Side-chain substitutions in a nanobody against the MutS2 Smr domain

A leucine in a loop of the target, just ahead of two glycines, lay where the nanobody's CDR1 and CDR3 met. The target was the Smr domain of endonuclease MutS2 from Helicobacter pylori. All structures and shifts in binding here came from computation, not experiment.

Target sequence: LDLRGQRSEEALDLLDAFLNDALLGGFEEVLICHGKGSGILEKFVKEFLKNHPKVVSFSDAPINLGGSGVKIVKL

Starting nanobody: QVQLQESGGGLVQAGGSLRLSCTTSGFTLSSFLLSWFRQAPGEEREFVGAIYDDGDDTYYADSVKGRFTISRDNAKNTFYLQMNSLKTEDTAVYYCAALDLRSPSIEGAWYWGQGTQVTVSS

Structure prediction before any mutation:
């Protein structure tokens, strides 16, 4: 999911919808791109993931998958 | 259909420079991580560097940092690897690749070029 260029509220709505679709599809790991920017979008994405009941864990992606601009999320 | 094709490989002397191009087709210019990899004979494929398709951020392997630069020209659907101060250990087949950041499937999200040979002689 690519959230770059979205406002924080709209990005979280897209993230919620995406995670619901991924869970229904049975995906175990997904990529969430938030970019590096000022860190504002990353902060909102991290807070959302921390509080999400179906998220097992998340971390920065390896550099070949986008590095600190991308989260790898385990469901 | 997404396709990538490398060009610009060849023979160059150590200390020289070479620019590789990767022409892309069949996808939009947004929502991809555009990458270069290389593989020397008998070795595993090695990450070289990447750029987001909107040009915000670049990433480089430590072995090439400061010598290689990735850039893109979205009007031409092309991204580049500028290789400077080449060393004999840079000899490899260079691959361009694209990761679809929209895909929920990590394993199925990659598109690869066919590879181009770069040979650095002393």
């Amino acid at each position: 999911l690519d959230l770059r260029g979205q406002r924080s509220e709209e990005a979280l709505d897209l993230l919620d919808a995406f995670l619901n679709d991924a869970l229904l599809g049975g995906f175990e790991e997904v990529l969430i791109c938030h970019g590096k920017g000022s860190g504002i979008l990353e902060k909102f994405v991290k807070e959302f993931l921390k509080n999400h009941p179906k998220v097992v864990s998340f971390s920065d992606a390896p550099i070949n998958l986008g590095g600190s601009g991308v989260k790898i999320v385990k469901l | 259909q997404v396709q990538l094709q490398e060009s610009g490989g060849g023979l160059v002397q150590a200390g020289g420079s070479l620019r590789l191009s990767c022409t892309t087709s069949g996808f939009t210019l947004s929502s991809f991580l555009l990458s270069w990899f290389r593989q020397a004979p008998g070795e595993e494929r090695e990450f070289v560097g990447a750029i987001y398709d909107d040009g915000d951020d670049t990433y480089y392997a430590d072995s090439v940092k400061g010598r290689f630069t990735i850039s893109r020209d979205n009007a031409k659907n092309t991204f580049y690897l500028q290789m400077n101060s080449l060393k004999t250990e840079d000899t490899a087949v260079y691959y361009c690749a694209a990761l679809d950041l929209r895909s929920p499937s990590i394993e199925g999200a990659w598109y690869w070029g066919q590879g181009t040979q770069v040979t650095v002689s002393s």

Numbering ran sequentially along each chain, not by an antibody scheme, making that leucine target L65. Each mutant was compared with the baseline, the best design up to that point, initially the starting nanobody.

The first mutant was L99N/L101Q in CDR3. Binder L99 rested on target L65, while L101 lay against target C33 and made a backbone hydrogen bond with target L1. The pair was predicted to bind worse, and no reliable pose emerged. Polar amides probably suited these nonpolar neighbours poorly, though neither substitution could be blamed alone.

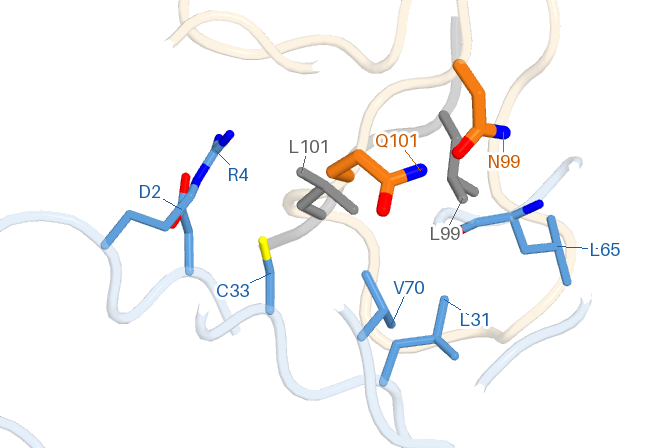
L99N/L101Q near target D2, R4, L31, C33, L65 and V70, with old side chains gray, new ones orange and target residues blue. The close-ups each come from a single predicted structure, whose polar contacts are dashed; some don't hold up in repeat predictions, and the text doesn't count them.

I106L changed a CDR3 residue that sat against target E29, V30, L31, L65 and I72. Computed binding went down, and the complex could not be modelled with confidence. Since leucine is equally large and similarly hydrophobic, isoleucine's branching near the backbone may have fitted this strand surface better.

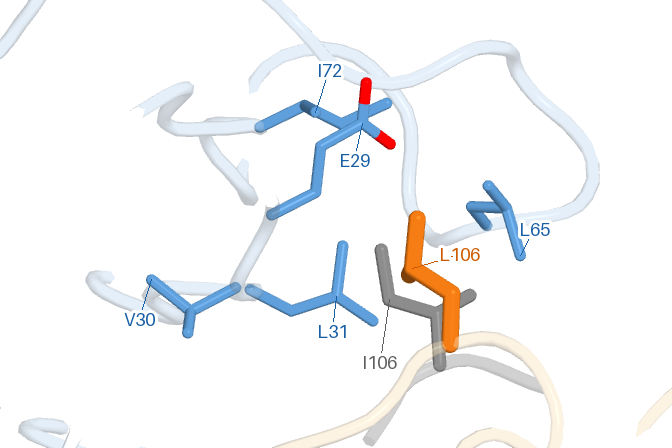
I106L beside target E29, V30, L31, L65 and I72.

P104W replaced the CDR3 proline touching target F18 and F27. This mutant was less likely to bind, by the model. Its placement was uncertain, but the indole may have been too bulky for the space by the two phenylalanines.

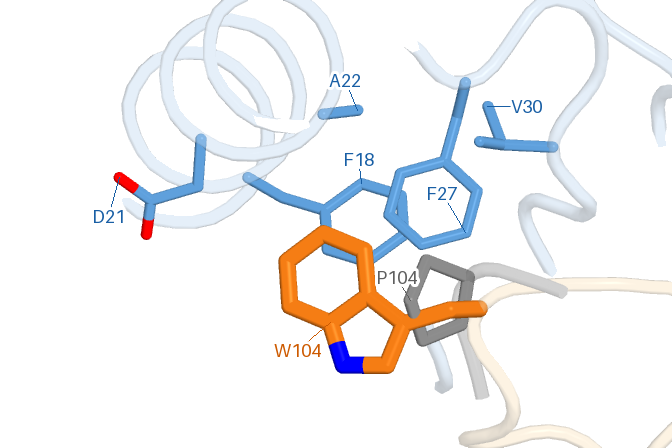
P104W with target F18, D21, A22, F27 and V30.

In CDR2, Y52I removed a tyrosine that lay on target G66 and V70 and hydrogen-bonded to the G66 backbone. The result was a poorer predicted binder with no dependable pose. Isoleucine offers neither a flat ring nor a hydroxyl, and either could have mattered against this loop.

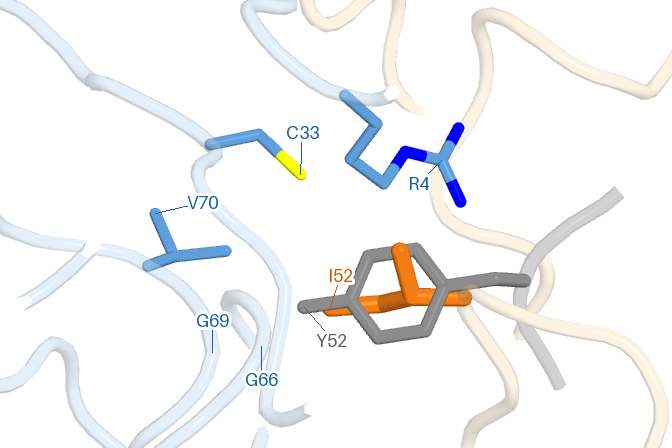
Y52I near target R4, C33, G66, G69 and V70.

S105N enlarged a CDR3 serine that only grazed target F27. It was predicted to diminish binding. No trustworthy structure resulted, and so faint a contact did not explain the loss.

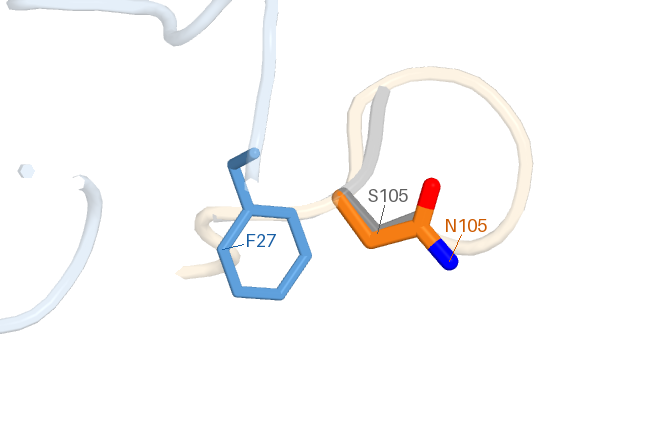
S105N next to target F27.

W110L altered the CDR3 tryptophan leaning on target L65. Computed binding fell, and the binding mode was left unresolved. The smaller leucine presumably covered less of target L65 than the broad ring had.

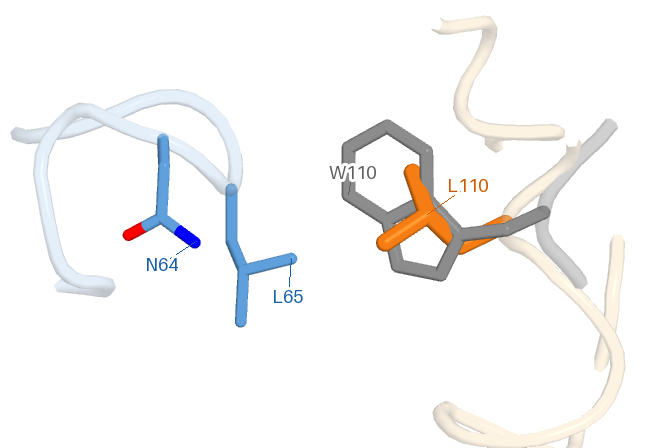
W110L with target N64 and L65.

Y52S returned to the tyrosine over target G66 and V70, this time with a small polar residue. The mutant was predicted to bind worse and could not be placed reliably. With both isoleucine and serine falling short, the position seemed to need tyrosine's ring or reach, beyond mere hydrophobicity or a hydroxyl.

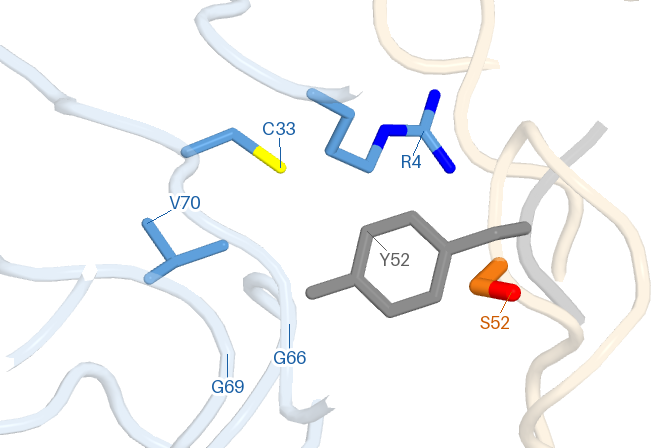
Y52S laid onto the baseline pose, with target R4, C33, G66, G69 and V70.

P104I put a branched aliphatic residue in place of the proline on target F18 and F27. Computed binding rose sharply, and this became the baseline. I104 kept both phenylalanines and also reached D21 and A22 on the target helix. Elsewhere, binder Y59 picked up target I63, while binder I106 lost target I72. Isoleucine probably filled a hydrophobic patch that proline underfilled and tryptophan crowded.

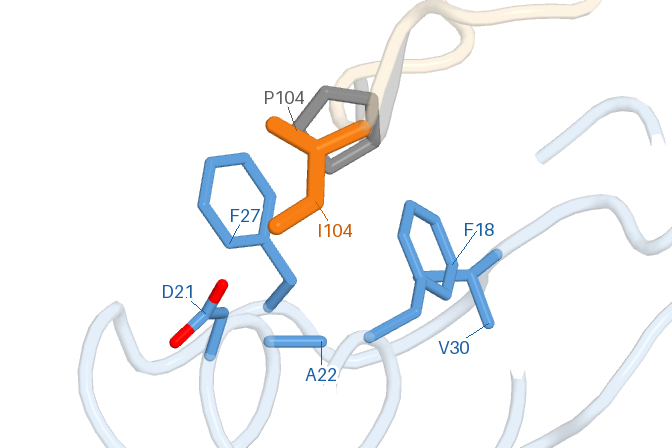
P104I with target F18, D21, A22, F27 and V30.

S103A took the hydroxyl from a CDR3 serine that brushed target L1 and F18. Predicted binding stayed about the same, so the serine remained. Alanine made the same marginal contacts, suggesting that the hydroxyl contributed little.

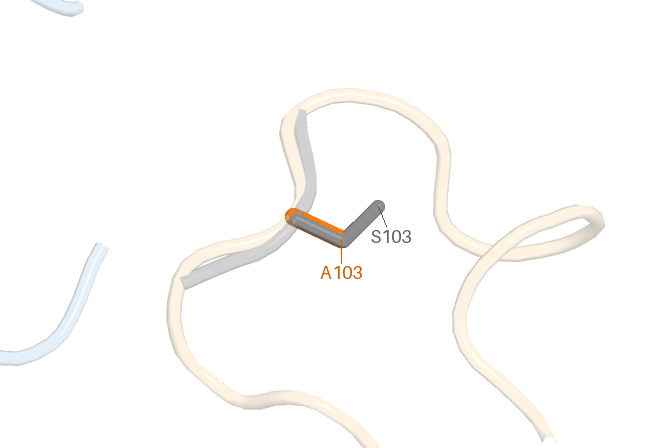
S103A, with no target residue close enough to draw.

I106Y introduced a ring where isoleucine lay along target E29, V30 and L31. The model rated it less likely to bind. Tyrosine kept those contacts, hydrogen-bonded to target E29 and reached target L65, but binder L99 lost its own hold on L65. The ring may have disturbed its neighbour, at a cost the new hydrogen bond did not repay.

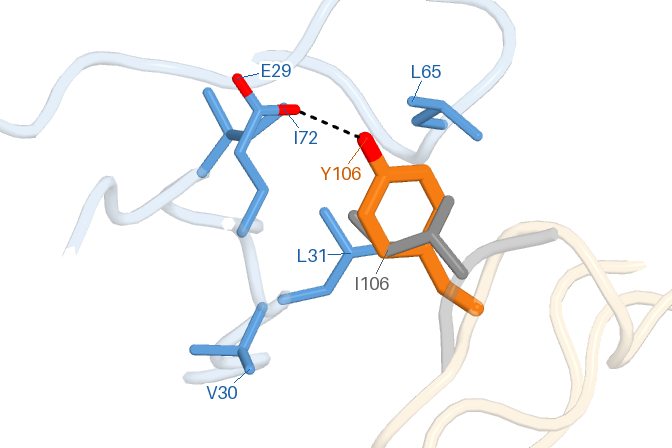
I106Y beside target E29, V30, L31, L65 and I72.

R102V exchanged a CDR3 arginine in only glancing contact with target L1, D2 and F18. It was a far poorer predicted binder, without a credible pose. Direct contacts did not account for so large a drop. Arginine might have supported the loop's shape or offered a favorable charge near target D2.

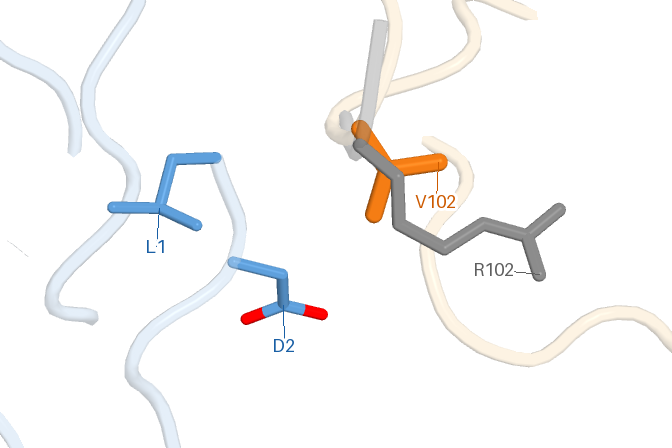
R102V near target L1 and D2.

I104V trimmed one carbon from the isoleucine on target F18, D21, A22 and F27. Computed binding declined. Valine no longer reached target D21, although it held the others, which suggested that isoleucine's extra length was useful.

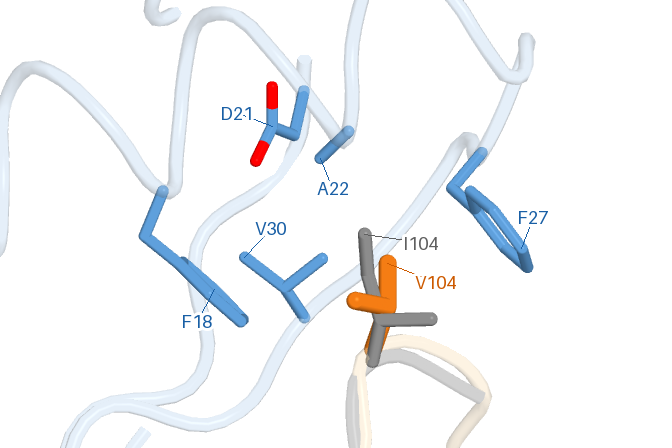
I104V with target F18, D21, A22, F27 and V30.

R102S/I104A shortened both the arginine skimming target L1, D2 and F18 and the isoleucine on the phenylalanine patch. Together they were predicted to diminish binding greatly. S102 grazed only target L1 and D2, and A104 kept target F18 and F27 but lost D21 and A22. The loss could not be apportioned, although the valine mutants made both positions plausible contributors.

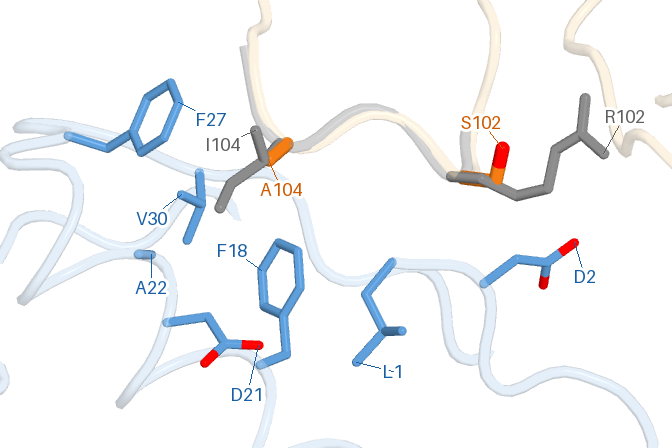
R102S/I104A with target L1, D2, F18, D21, A22, F27 and V30.

T58I/G108Q changed a CDR2 threonine and a CDR3 glycine, neither in consistent contact with the target. The mutant was predicted to bind better, and both substitutions joined P104I in the baseline. The new residues made no lasting contact either, so the interface did not explain the gain. An effect on loop conformation was possible, from either substitution or both.

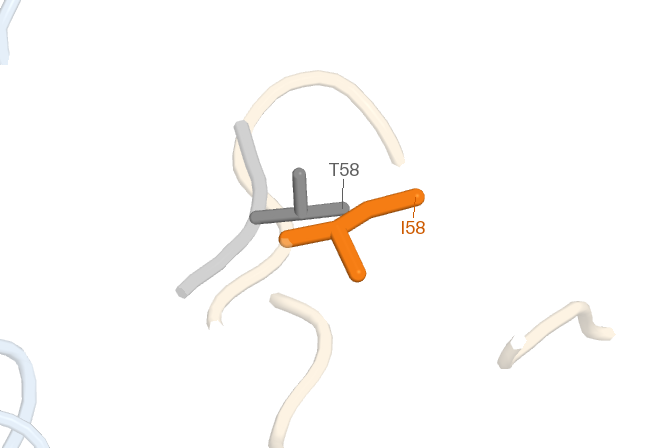
T58I, with no target residue near enough to show.

S103A was tried on this new background, where the serine still just reached target L1 and F18. Computed binding was essentially unchanged, and the substitution was not kept. Alanine touched the same residues lightly, and a new hydrogen bond from binder Y59 to target K36 brought no evident benefit.

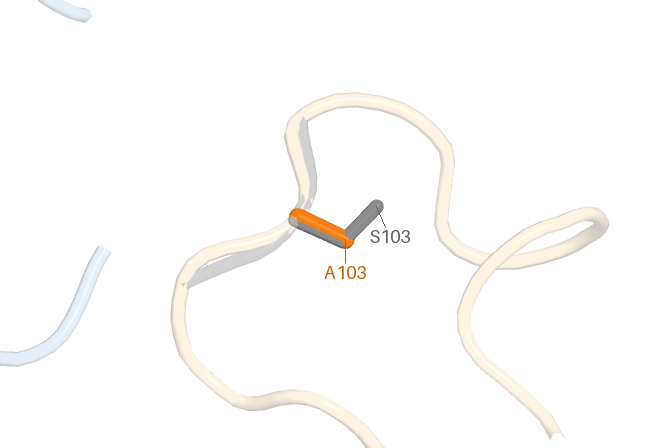
S103A, with no target residue in drawing range.

D57E lengthened a CDR2 aspartate lying against target K36. It was predicted to boost binding and was carried forward. E57 still rested on that lysine, and binder L101 regained a contact with target C33 seen in the starting design. The longer acid may have sat more comfortably by the positive charge, but no salt bridge appeared.

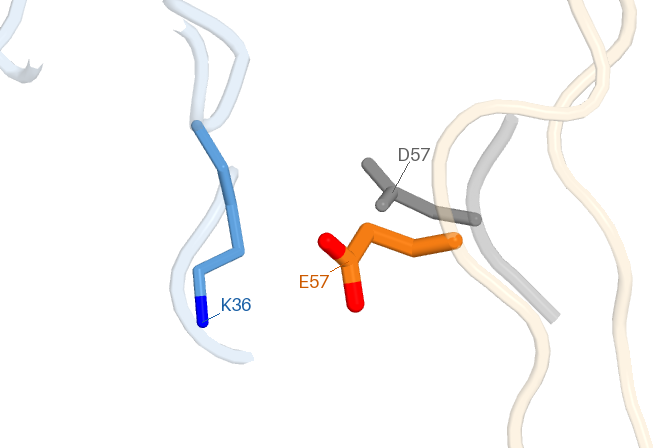
D57E next to target K36.

With E57 in place, S103A again altered the serine at the fringe of target L1 and F18. The mutant was about as likely to bind, by the model, and the baseline stood. Its contacts remained faint, so the site seemed indifferent between these two small residues.

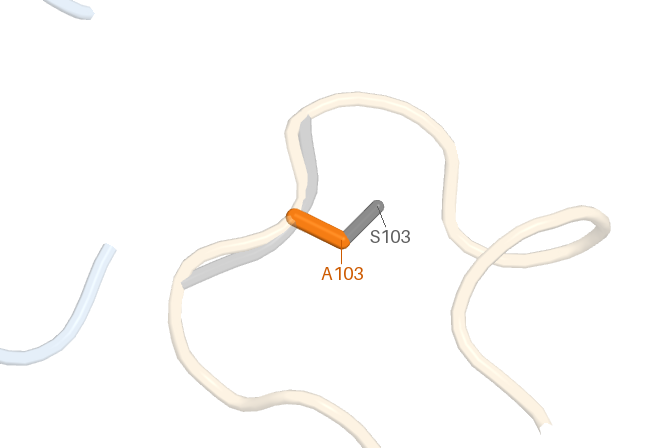
S103A, without any target residue close enough to include.

L101D put an acid at the leucine that touched target C33 and paired its backbone with target L1 and D2. Computed binding dropped steeply, leaving no convincing pose. A carboxylate would have sacrificed nonpolar contact and may have been repelled by target D2. The earlier double mutant carrying L101Q was also consistent with a dislike of polarity here.

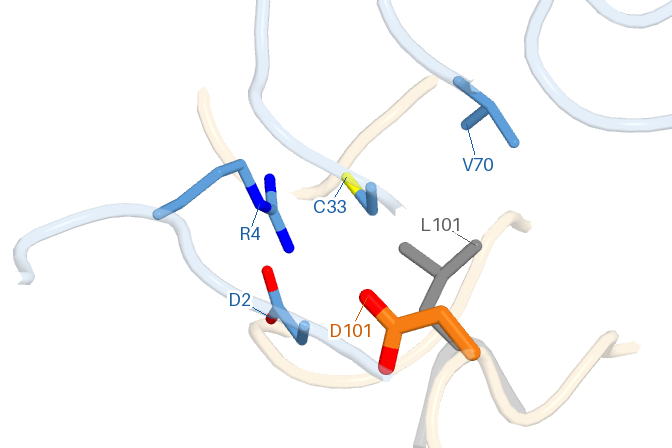
L101D laid onto the baseline pose, with target D2, R4, C33 and V70.

S31R/L33N changed CDR1, where binder S31 hydrogen-bonded to target D2 and binder L33 lay on target L65 and G66. The pair was predicted to bind far worse. R31 formed a salt bridge with target D2, and binder S30 gained a backbone hydrogen bond to target R4, but N33 scarcely reached the target loop. Binder D54 also lost its salt bridge to target R4, and binder Y59 lost both its packing and its hydrogen bond at target G66. Either substitution could have unsettled CDR2, and the new polar contacts apparently did not compensate.

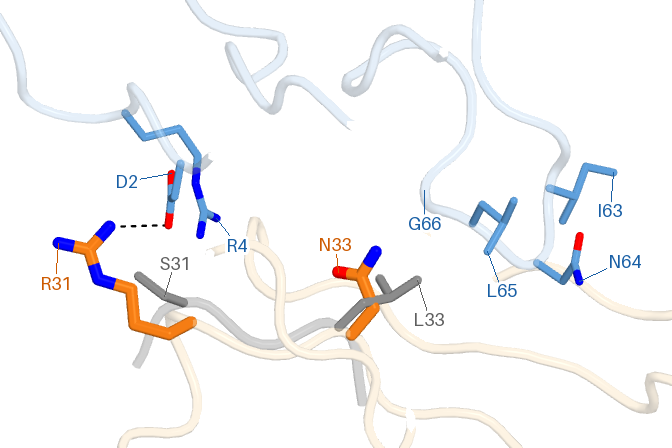
S31R/L33N with target D2, R4, I63, N64, L65 and G66.

The best design overall was D57E/T58I/P104I/G108Q, a far better predicted binder than the start, with a confidently modelled interface.

Final nanobody: QVQLQESGGGLVQAGGSLRLSCTTSGFTLSSFLLSWFRQAPGEEREFVGAIYDDGDEIYYADSVKGRFTISRDNAKNTFYLQMNSLKTEDTAVYYCAALDLRSISIEQAWYWGQGTQVTVSS

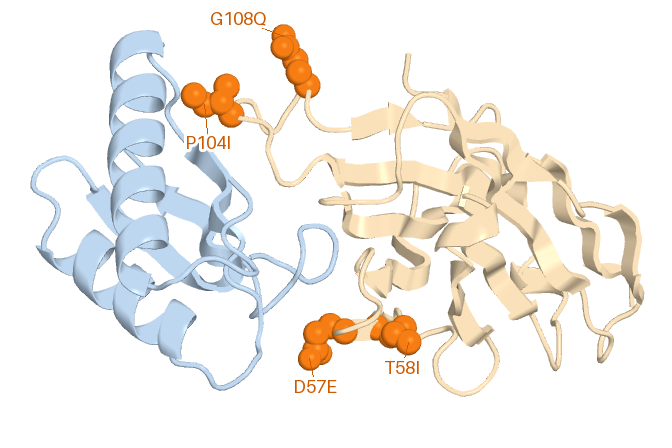
The final complex, with the target pale blue, the binder pale orange and side chains differing from the start as orange spheres.

Against this target, the predictions favored closely fitted hydrophobic side chains in CDR3. The clearest case was isoleucine at binder position 104, spanning target F18, D21, A22 and F27, where proline, valine and tryptophan all fared worse. They also favored isoleucine at 106 on the target strand, tryptophan at 110 on target L65, and leucine at 101 by target C33, alongside backbone pairing with the target's first residues. Binder leucines 33 and 99 helped cover target L65, though they were changed only in double mutants.

Around that core, the preferred design had Y52 and Y59 hydrogen-bonded to the backbone of target G66, S31 on target D2, and the unvaried D53 and D54 paired with target R4. Glutamate was favored over aspartate at 57, beside target K36. R102, S105 and the I58/Q108 pair were worth keeping despite modest or absent contacts. The predictions argued against polar residues at the hydrophobic positions, large rings at 104 or 106, and gaining a hydrogen bond or salt bridge at the expense of existing packing.